Reshaping a nanobody against a surface-adhesin protein E-like domain

A surface that mixes oily side chains with exposed backbone poses a double problem: a binder must cover the nonpolar parts while replacing the hydrogen bonds that the backbone made with water. The site considered here, on a surface-adhesin protein E-like domain-containing protein from Gemmatimonadota, combined strands, loops and a stretch of helix, with several lysines among its hydrophobic residues. All structures and binding effects described here were predicted by computation, and none was measured.

Target sequence: MKASMLVVIGSVLLASPAAAQKLVEIGKTSVGTPVFLEANSVRRANGITTATVRVRLQPPLKHALGDLRSSRTIAMVDCAKQTVATKESWYYLDDAGKKVGMHKEVKIPGFGPSFKGSLADVAMRHLCATPQPR

Starting nanobody: QVQLVETGGGLVQAGGSLRLSCATSGFSFRTPGMGWYRQAPGKERELVASINLGGRTNYADSVKGRFTISRDNAKNTISLEMNSLKPDDTAVYYCNIDPRSDTFLNNWGQGTQVTVSS

Structure prediction before any mutation:
Amino acid sequence: MKASMLVVIGSVLLASPAAAQKLVEIGKTSVGTPVFLEANSVRRANGITTATVRVRLQPPLKHALGDLRSSRTIAMVDCAKQTVATKESWYYLDDAGKKVGMHKEVKIPGFGPSFKGSLADVAMRHLCATPQPR
Amino acid sequence: QVQLVETGGGLVQAGGSLRLSCATSGFSFRTPGMGWYRQAPGKERELVASINLGGRTNYADSVKGRFTISRDNAKNTISLEMNSLKPDDTAVYYCNIDPRSDTFLNNWGQGTQVTVSS
């Protein structure tokens, strides 16, 4: 049963999350950090675009469980107002995002402007420039 | 859970003073820098003052010499002492972590209203 689920339709071909989590570089921050979008993560509803972005943390962040080396963030974007909020974030102890060191969830998203060249700005500019699929 | 809570706003006459405070609840790692921002009605949100992890400060020209940012690294809090307030300082004031870090969460608080009457 698990093997068929792993083989089937974006199943975990161990890198099968790679098929379900195709990463697309969508830009760089002002300090040159590449920003990746999980291509299948984009949702558009009620004027809000939600998508998952990933970055490698350089330098790593010190944390109680070890150095945090990469992050995965669910961003929420209001393209009409040009504002961004973070809904949820994972910080990983590895570059590939396999071992969670810290997980944060936000109950009430705090929408506001993004600064030019920030992670949020790169995400917003990409997501608001891409036409809504039908 | 990370929350930014701004306090200390209010109504004050021109020439008066206020002290704003910001706490980062639930933050489990040191932030690289923090800042105060403001937004008046119909205007874009602008940086007012910033302070990095080492205590180096930067100020908008419009507030230099009147405002002082300070930081308590042990508590991950920042304060903004505002002196010689002018009606043009009227805005909602927000604190946030410096977004130039790729570790920054873009998640604004509700802010605190500062109103300076003539």

Residues are numbered sequentially along each chain, without an antibody numbering scheme. Substitutions always refer to the nanobody, and each trial was compared with the working design, the best found up to that point.

At the outset, the nanobody's CDR1 loop rested Phe29 against target Leu61 and Met102, while CDR3 reached target Thr33, Val84 and Ala120. The framework also took part, with Tyr37, Arg45 and Trp108 gathered around the target loop from Gly110 to Phe115.

The first trial combined Thr103Val and Asn106Gly in CDR3, and the result was expected to be a much stronger binder. Asn106 had hydrogen-bonded to the backbone of target Val84 and touched Ala120; glycine instead paired its backbone with that of target Thr86. Val103, like the threonine, made only glancing contacts, but the nanobody's Arg100 gained a hold on target Pro59 and Leu61. Removing a side chain may have let CDR3 settle against the strand, although neither substitution was tested alone. Both entered the working design.

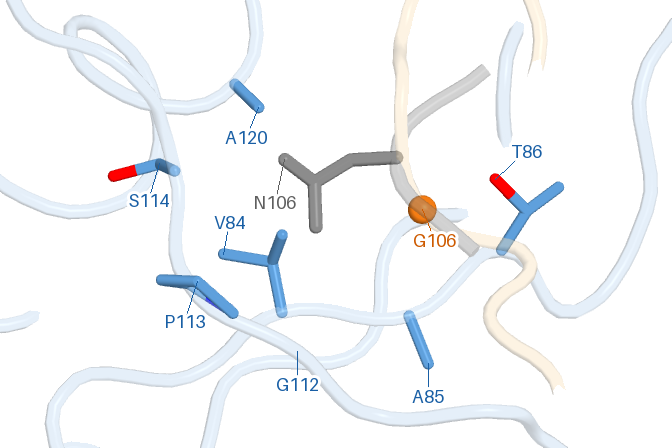
Asn106Gly near target Val84, Thr86 and Ala120, with the old side chain in gray, the new one in orange and target residues in blue. These views use one predicted model apiece and draw its polar contacts as dashes; the description keeps to bonds found in a majority of the models.

The second trial, Phe29Leu in CDR1 with Val103Ser in CDR3, scored far below the working design. Phe29 had lain against target Leu61, Tyr91, Met102 and Lys104, whereas leucine kept no lasting contact. Ser103 remained at the edge of a largely nonpolar patch, and the nanobody's Arg100 lost its hold. Leucine may have lacked the reach of the ring, and serine probably suited its surroundings poorly. The pair was dropped.

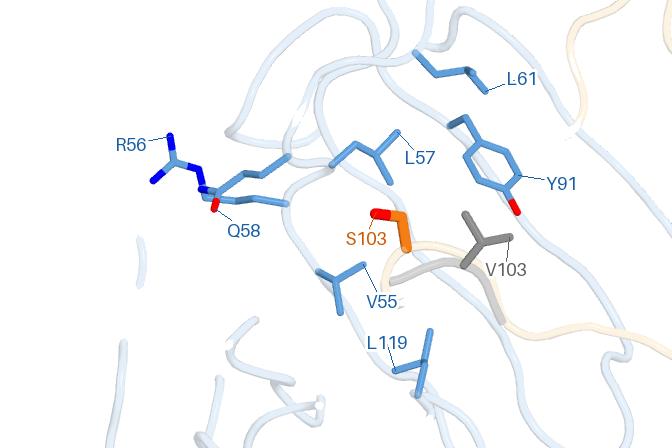
Val103Ser with target Leu57, Leu61, Tyr91 and Leu119.

Ser101Arg and Asp102Gly, both in CDR3, were together predicted to be deleterious in the third trial. Ser101 had shared a backbone hydrogen bond with target Leu119, and Asp102 had rested on target Leu57 while bonding to the backbone of Gln58. Arginine found no steady partner, glycine only grazed the surface, and the nanobody shifted. The loop seemed to have lost its anchoring, and neither change was kept.

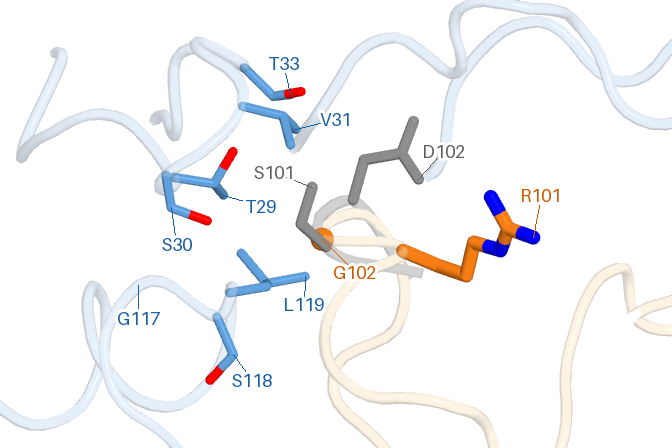
Asp102Gly and Ser101Arg near target Thr29, Val31 and Leu119.

The fourth trial brought together Ser28Thr in CDR1 with Ser101Leu and Gly106Tyr in CDR3, giving what was expected to be a much weaker binder. Thr28 lost the serine's faint contacts, while Leu101 preserved the bond to target Leu119 and added packing on Val31 and Ser118. Tyr106, however, gave up the backbone pairing with target Thr86 and merely brushed Lys104. Bulk at 106 was a plausible cause, and the set was discarded.

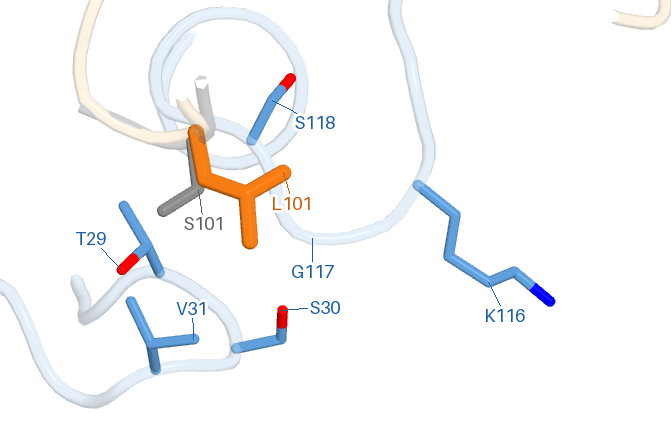
Ser101Leu beside target Val31 and Ser118.

In the fifth trial, Pro99Glu alone scored below the working design. This CDR3 proline had no steady target contact at that stage, and glutamate gained one with target Phe115. An added contact need not help: a carboxylate is a poor partner for an aromatic face, and proline may also have held the loop in shape. Proline stayed.

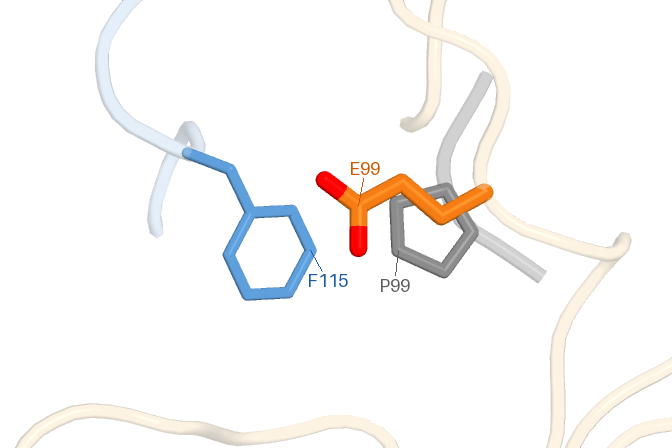
Pro99Glu next to target Phe115.

The sixth trial joined Gly26Asn and Phe29Ala in CDR1 to Phe104Tyr in CDR3 and was predicted to be strongly deleterious. Neither new CDR1 residue held on to the target. Phe104 had occupied a pocket formed by target Thr73, Ala75, Val84, Leu119 and Ala120, but tyrosine lay against Leu61 and Tyr91 in a shifted complex. Its hydroxyl may have been unwelcome in that mostly nonpolar pocket, though losing the ring at 29 could have mattered as much. None was retained.

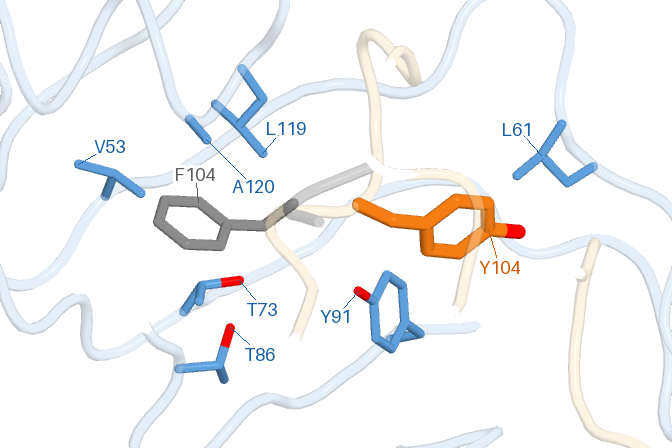
Phe104Tyr among target Leu61, Thr73, Tyr91, Leu119 and Ala120.

With Phe29Glu, Thr31Val and Asp102Glu, the seventh trial produced a design expected to be a weaker binder. In CDR1, Glu29 lost the ring's packing, and Val31, having no hydroxyl, lacked the threonine's hydrogen bond to the backbone of target Lys62. In CDR3, the longer Glu102 left target Leu57 and Gln58 for Thr29 and Val31, and the nanobody again moved. Keeping the charge at 102 had not preserved its contacts. The working design stood.

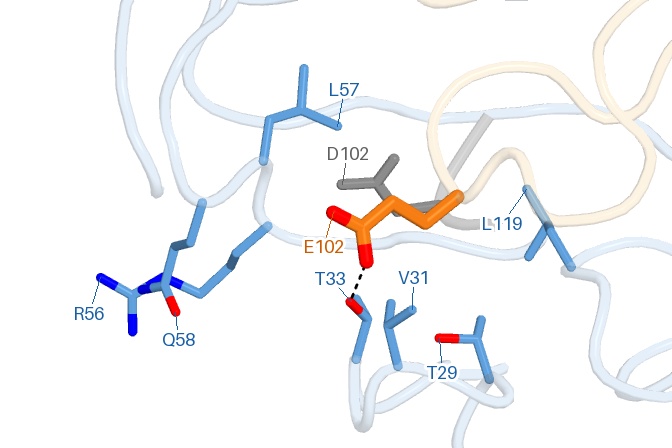
Asp102Glu with target Thr29, Val31, Leu57 and Gln58.

The eighth trial, Pro32Leu in CDR1 with Asp102Tyr and Phe104Ile in CDR3, scored far below the working design. The original residues had touched target Leu61, the Leu57–Gln58 segment and the pocket around Val84, respectively. No reliable binding arrangement emerged for the variant, so its contacts could not explain the result, and it was set aside.

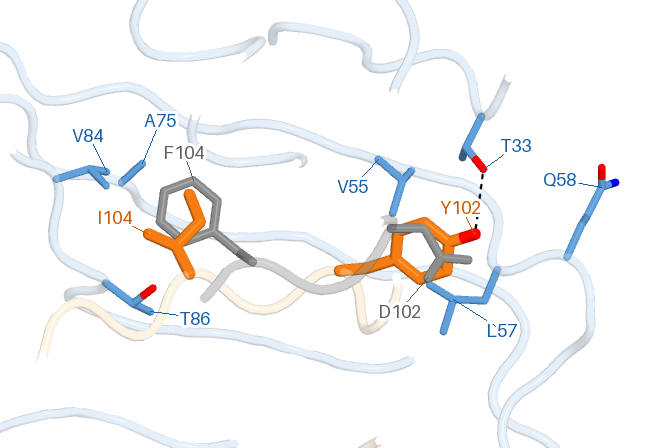
Phe104Ile and Asp102Tyr with target Leu57, Gln58, Ala75 and Val84.

Ser28Thr and Pro32Phe in CDR1, with Gly55Arg in CDR2, made up the ninth trial and were predicted to be beneficial. Thr28 settled against target His63, and Phe32 extended the proline's contact with target Leu61 to Met102, which the nanobody's Phe29 released along with Tyr91. Position 55 stayed out of contact, while the nanobody's Gln1 and Val2 gained contacts along target Glu105 to Lys107. A ring covering leucine and methionine was an attractive explanation, but its share was not isolated. All three were carried forward.

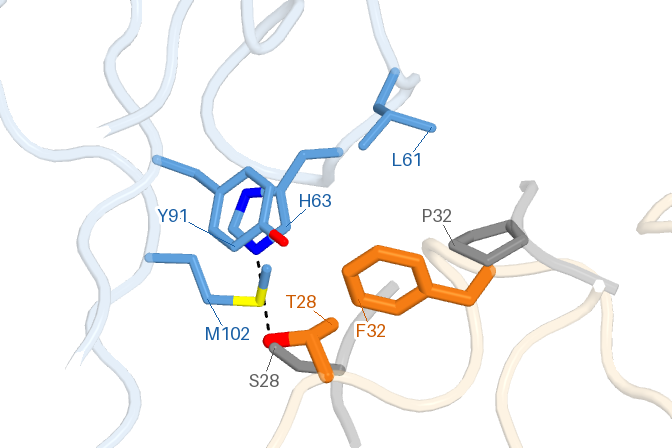
Pro32Phe and Ser28Thr near target Leu61, His63 and Met102.

The tenth trial lengthened a CDR3 side chain with Asp98Glu and scored above the updated working design. Neither acid made steady contact with the target, and elsewhere the nanobody's Val2 lost its bond to target Glu105 and its Phe27 left target Lys104. The contacts did not account for the gain, which might have come from the loop's internal structure. Glu98 joined the working design.

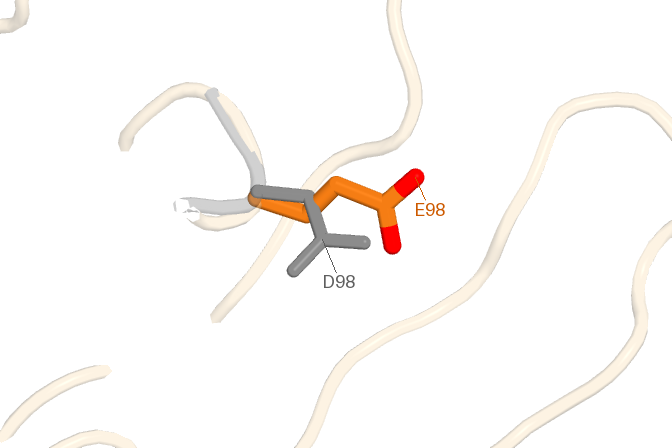
Asp98Glu, with no target residue close enough to be drawn.

The eleventh trial combined Phe32Arg in CDR1 with Ser101Thr and Gly106Arg in CDR3, and was expected to yield a far weaker binder. Arg32 only skimmed target Leu61, while Thr101 maintained the bond to target Leu119 and touched Thr29. Arg106 still hydrogen-bonded to target Thr86, but lost the backbone pairing and brought positive charge close to target Lys104. Repulsion and lost hydrophobic cover probably both contributed. The substitutions were rejected.

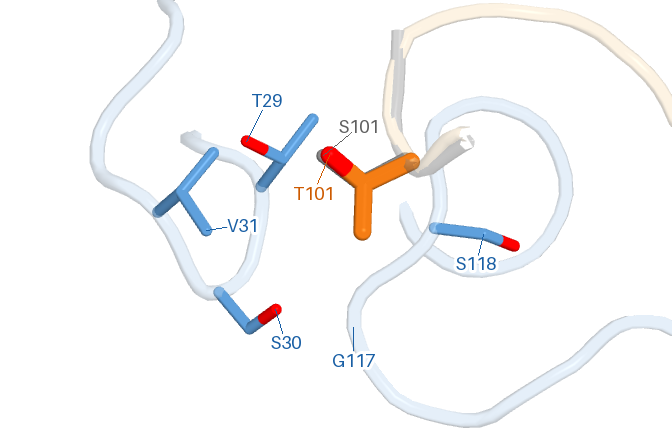
Ser101Thr beside target Thr29, Val31 and Ser118.

Leu105Tyr in CDR3, the twelfth trial, was predicted to be deleterious. Both side chains lay against target Phe115, and the nanobody's Trp108 even gained contacts with target Pro113. The contacts offered no clear reason, though the larger, more polar tyrosine may have fitted less comfortably. Leucine remained.

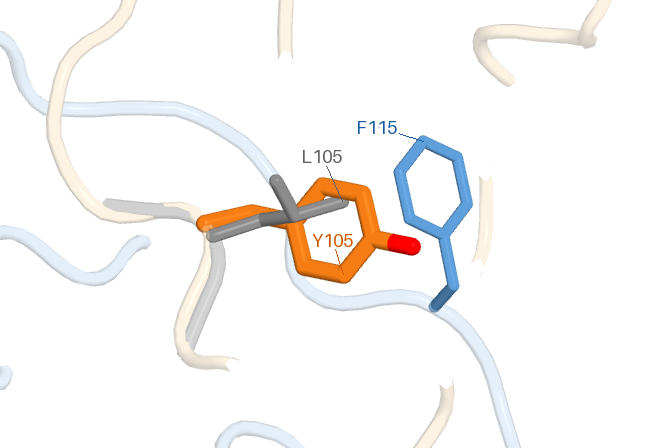
Leu105Tyr against target Phe115.

For the thirteenth trial, Thr28Leu in CDR1, the predicted effect was neutral. Threonine had by then been resting on target Met102, and leucine made no steady contact, but the nanobody's Thr31 picked up that methionine. Neighbors apparently could compensate at this position. Thr28 was kept.

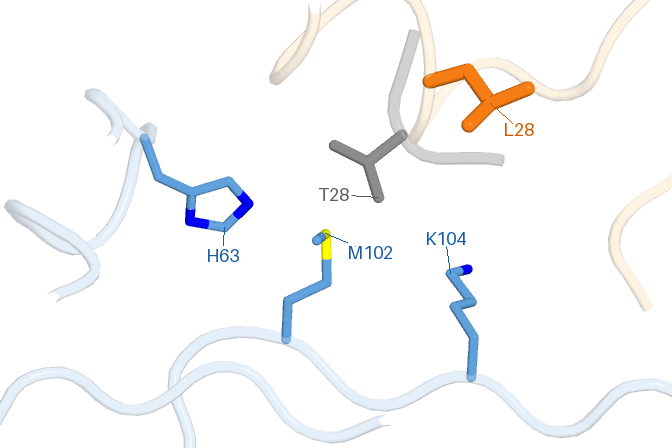
Thr28Leu near target His63, Met102 and Lys104.

In the fourteenth trial, Asn107Lys at the end of CDR3 scored far below the working design. Asparagine had only brushed target Thr86, Val106 and Gly110, and lysine lost even that. The adjacent nanobody Trp108 also lost its backbone bond with target Gly110 and its packing on Phe111. A lightly engaged residue thus seemed to matter by positioning its neighbor, and Asn107 stayed.

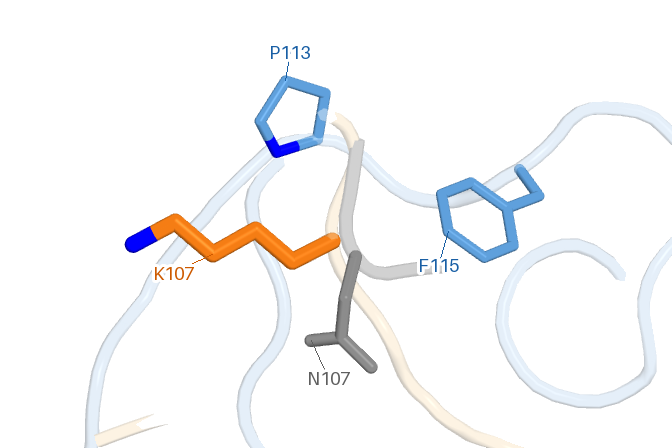
Asn107Lys, with the old binder laid onto the new pose, near target Pro113 and Phe115.

The fifteenth trial, Thr31Ser in CDR1, was predicted to be neutral. Threonine had been hydrogen-bonding to target His63, and serine bonded to the backbone of target Lys62 instead. A small hydroxyl-bearing side chain appeared to suffice, and the working design was unchanged.

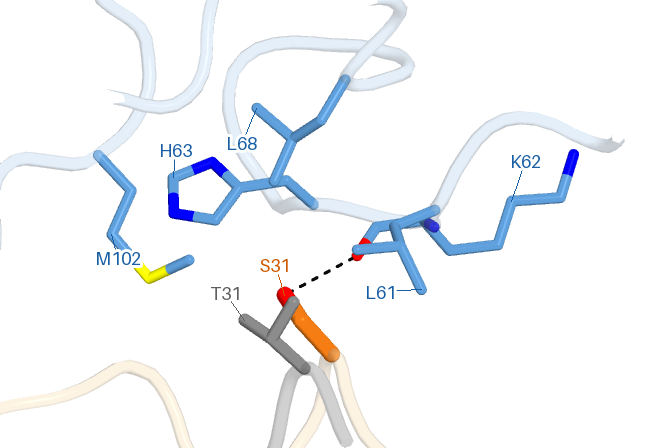
Thr31Ser beside target Lys62 and His63.

The best design overall was that of the tenth trial, carrying Ser28Thr, Pro32Phe, Gly55Arg, Asp98Glu, Thr103Val and Asn106Gly. It had a confidently modelled interface and was expected to be a much stronger binder than the starting nanobody.

Final nanobody: QVQLVETGGGLVQAGGSLRLSCATSGFTFRTFGMGWYRQAPGKERELVASINLGRRTNYADSVKGRFTISRDNAKNTISLEMNSLKPDDTAVYYCNIEPRSDVFLGNWGQGTQVTVSS

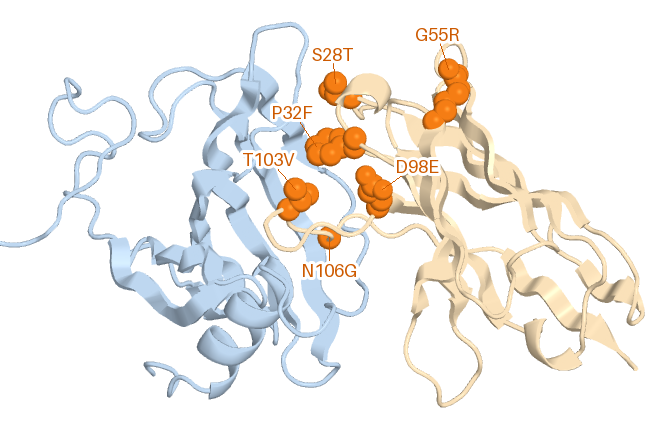
The whole final complex, with the target in pale blue, the nanobody in pale orange and side chains that differ from the start as orange spheres.

For this target, the predictions favored nonpolar packing framed by hydrogen bonds to exposed backbone. On the nanobody, that meant Phe104 in the pocket around target Val84, Leu105 and Tyr37 against target Phe115, and Trp108, supported by Asn107, along the target's Gly110 loop. Gly106 paired with target Thr86, Ser101 with target Leu119, Asp102 with target Gln58 and Arg100 with target Pro59. In CDR1, the favored design had phenylalanine at 29 and 32 and a small hydroxyl-bearing residue at 31, while 28 was tolerant.

Single substitutions favored glutamate over aspartate at 98 and argued against glutamate at 99, tyrosine at 105 and lysine at 107. With less certainty, since they came only in combinations, the predictions also disfavored replacing Phe29, Asp102 or Phe104, putting arginine at 32, and adding bulk or positive charge at 106.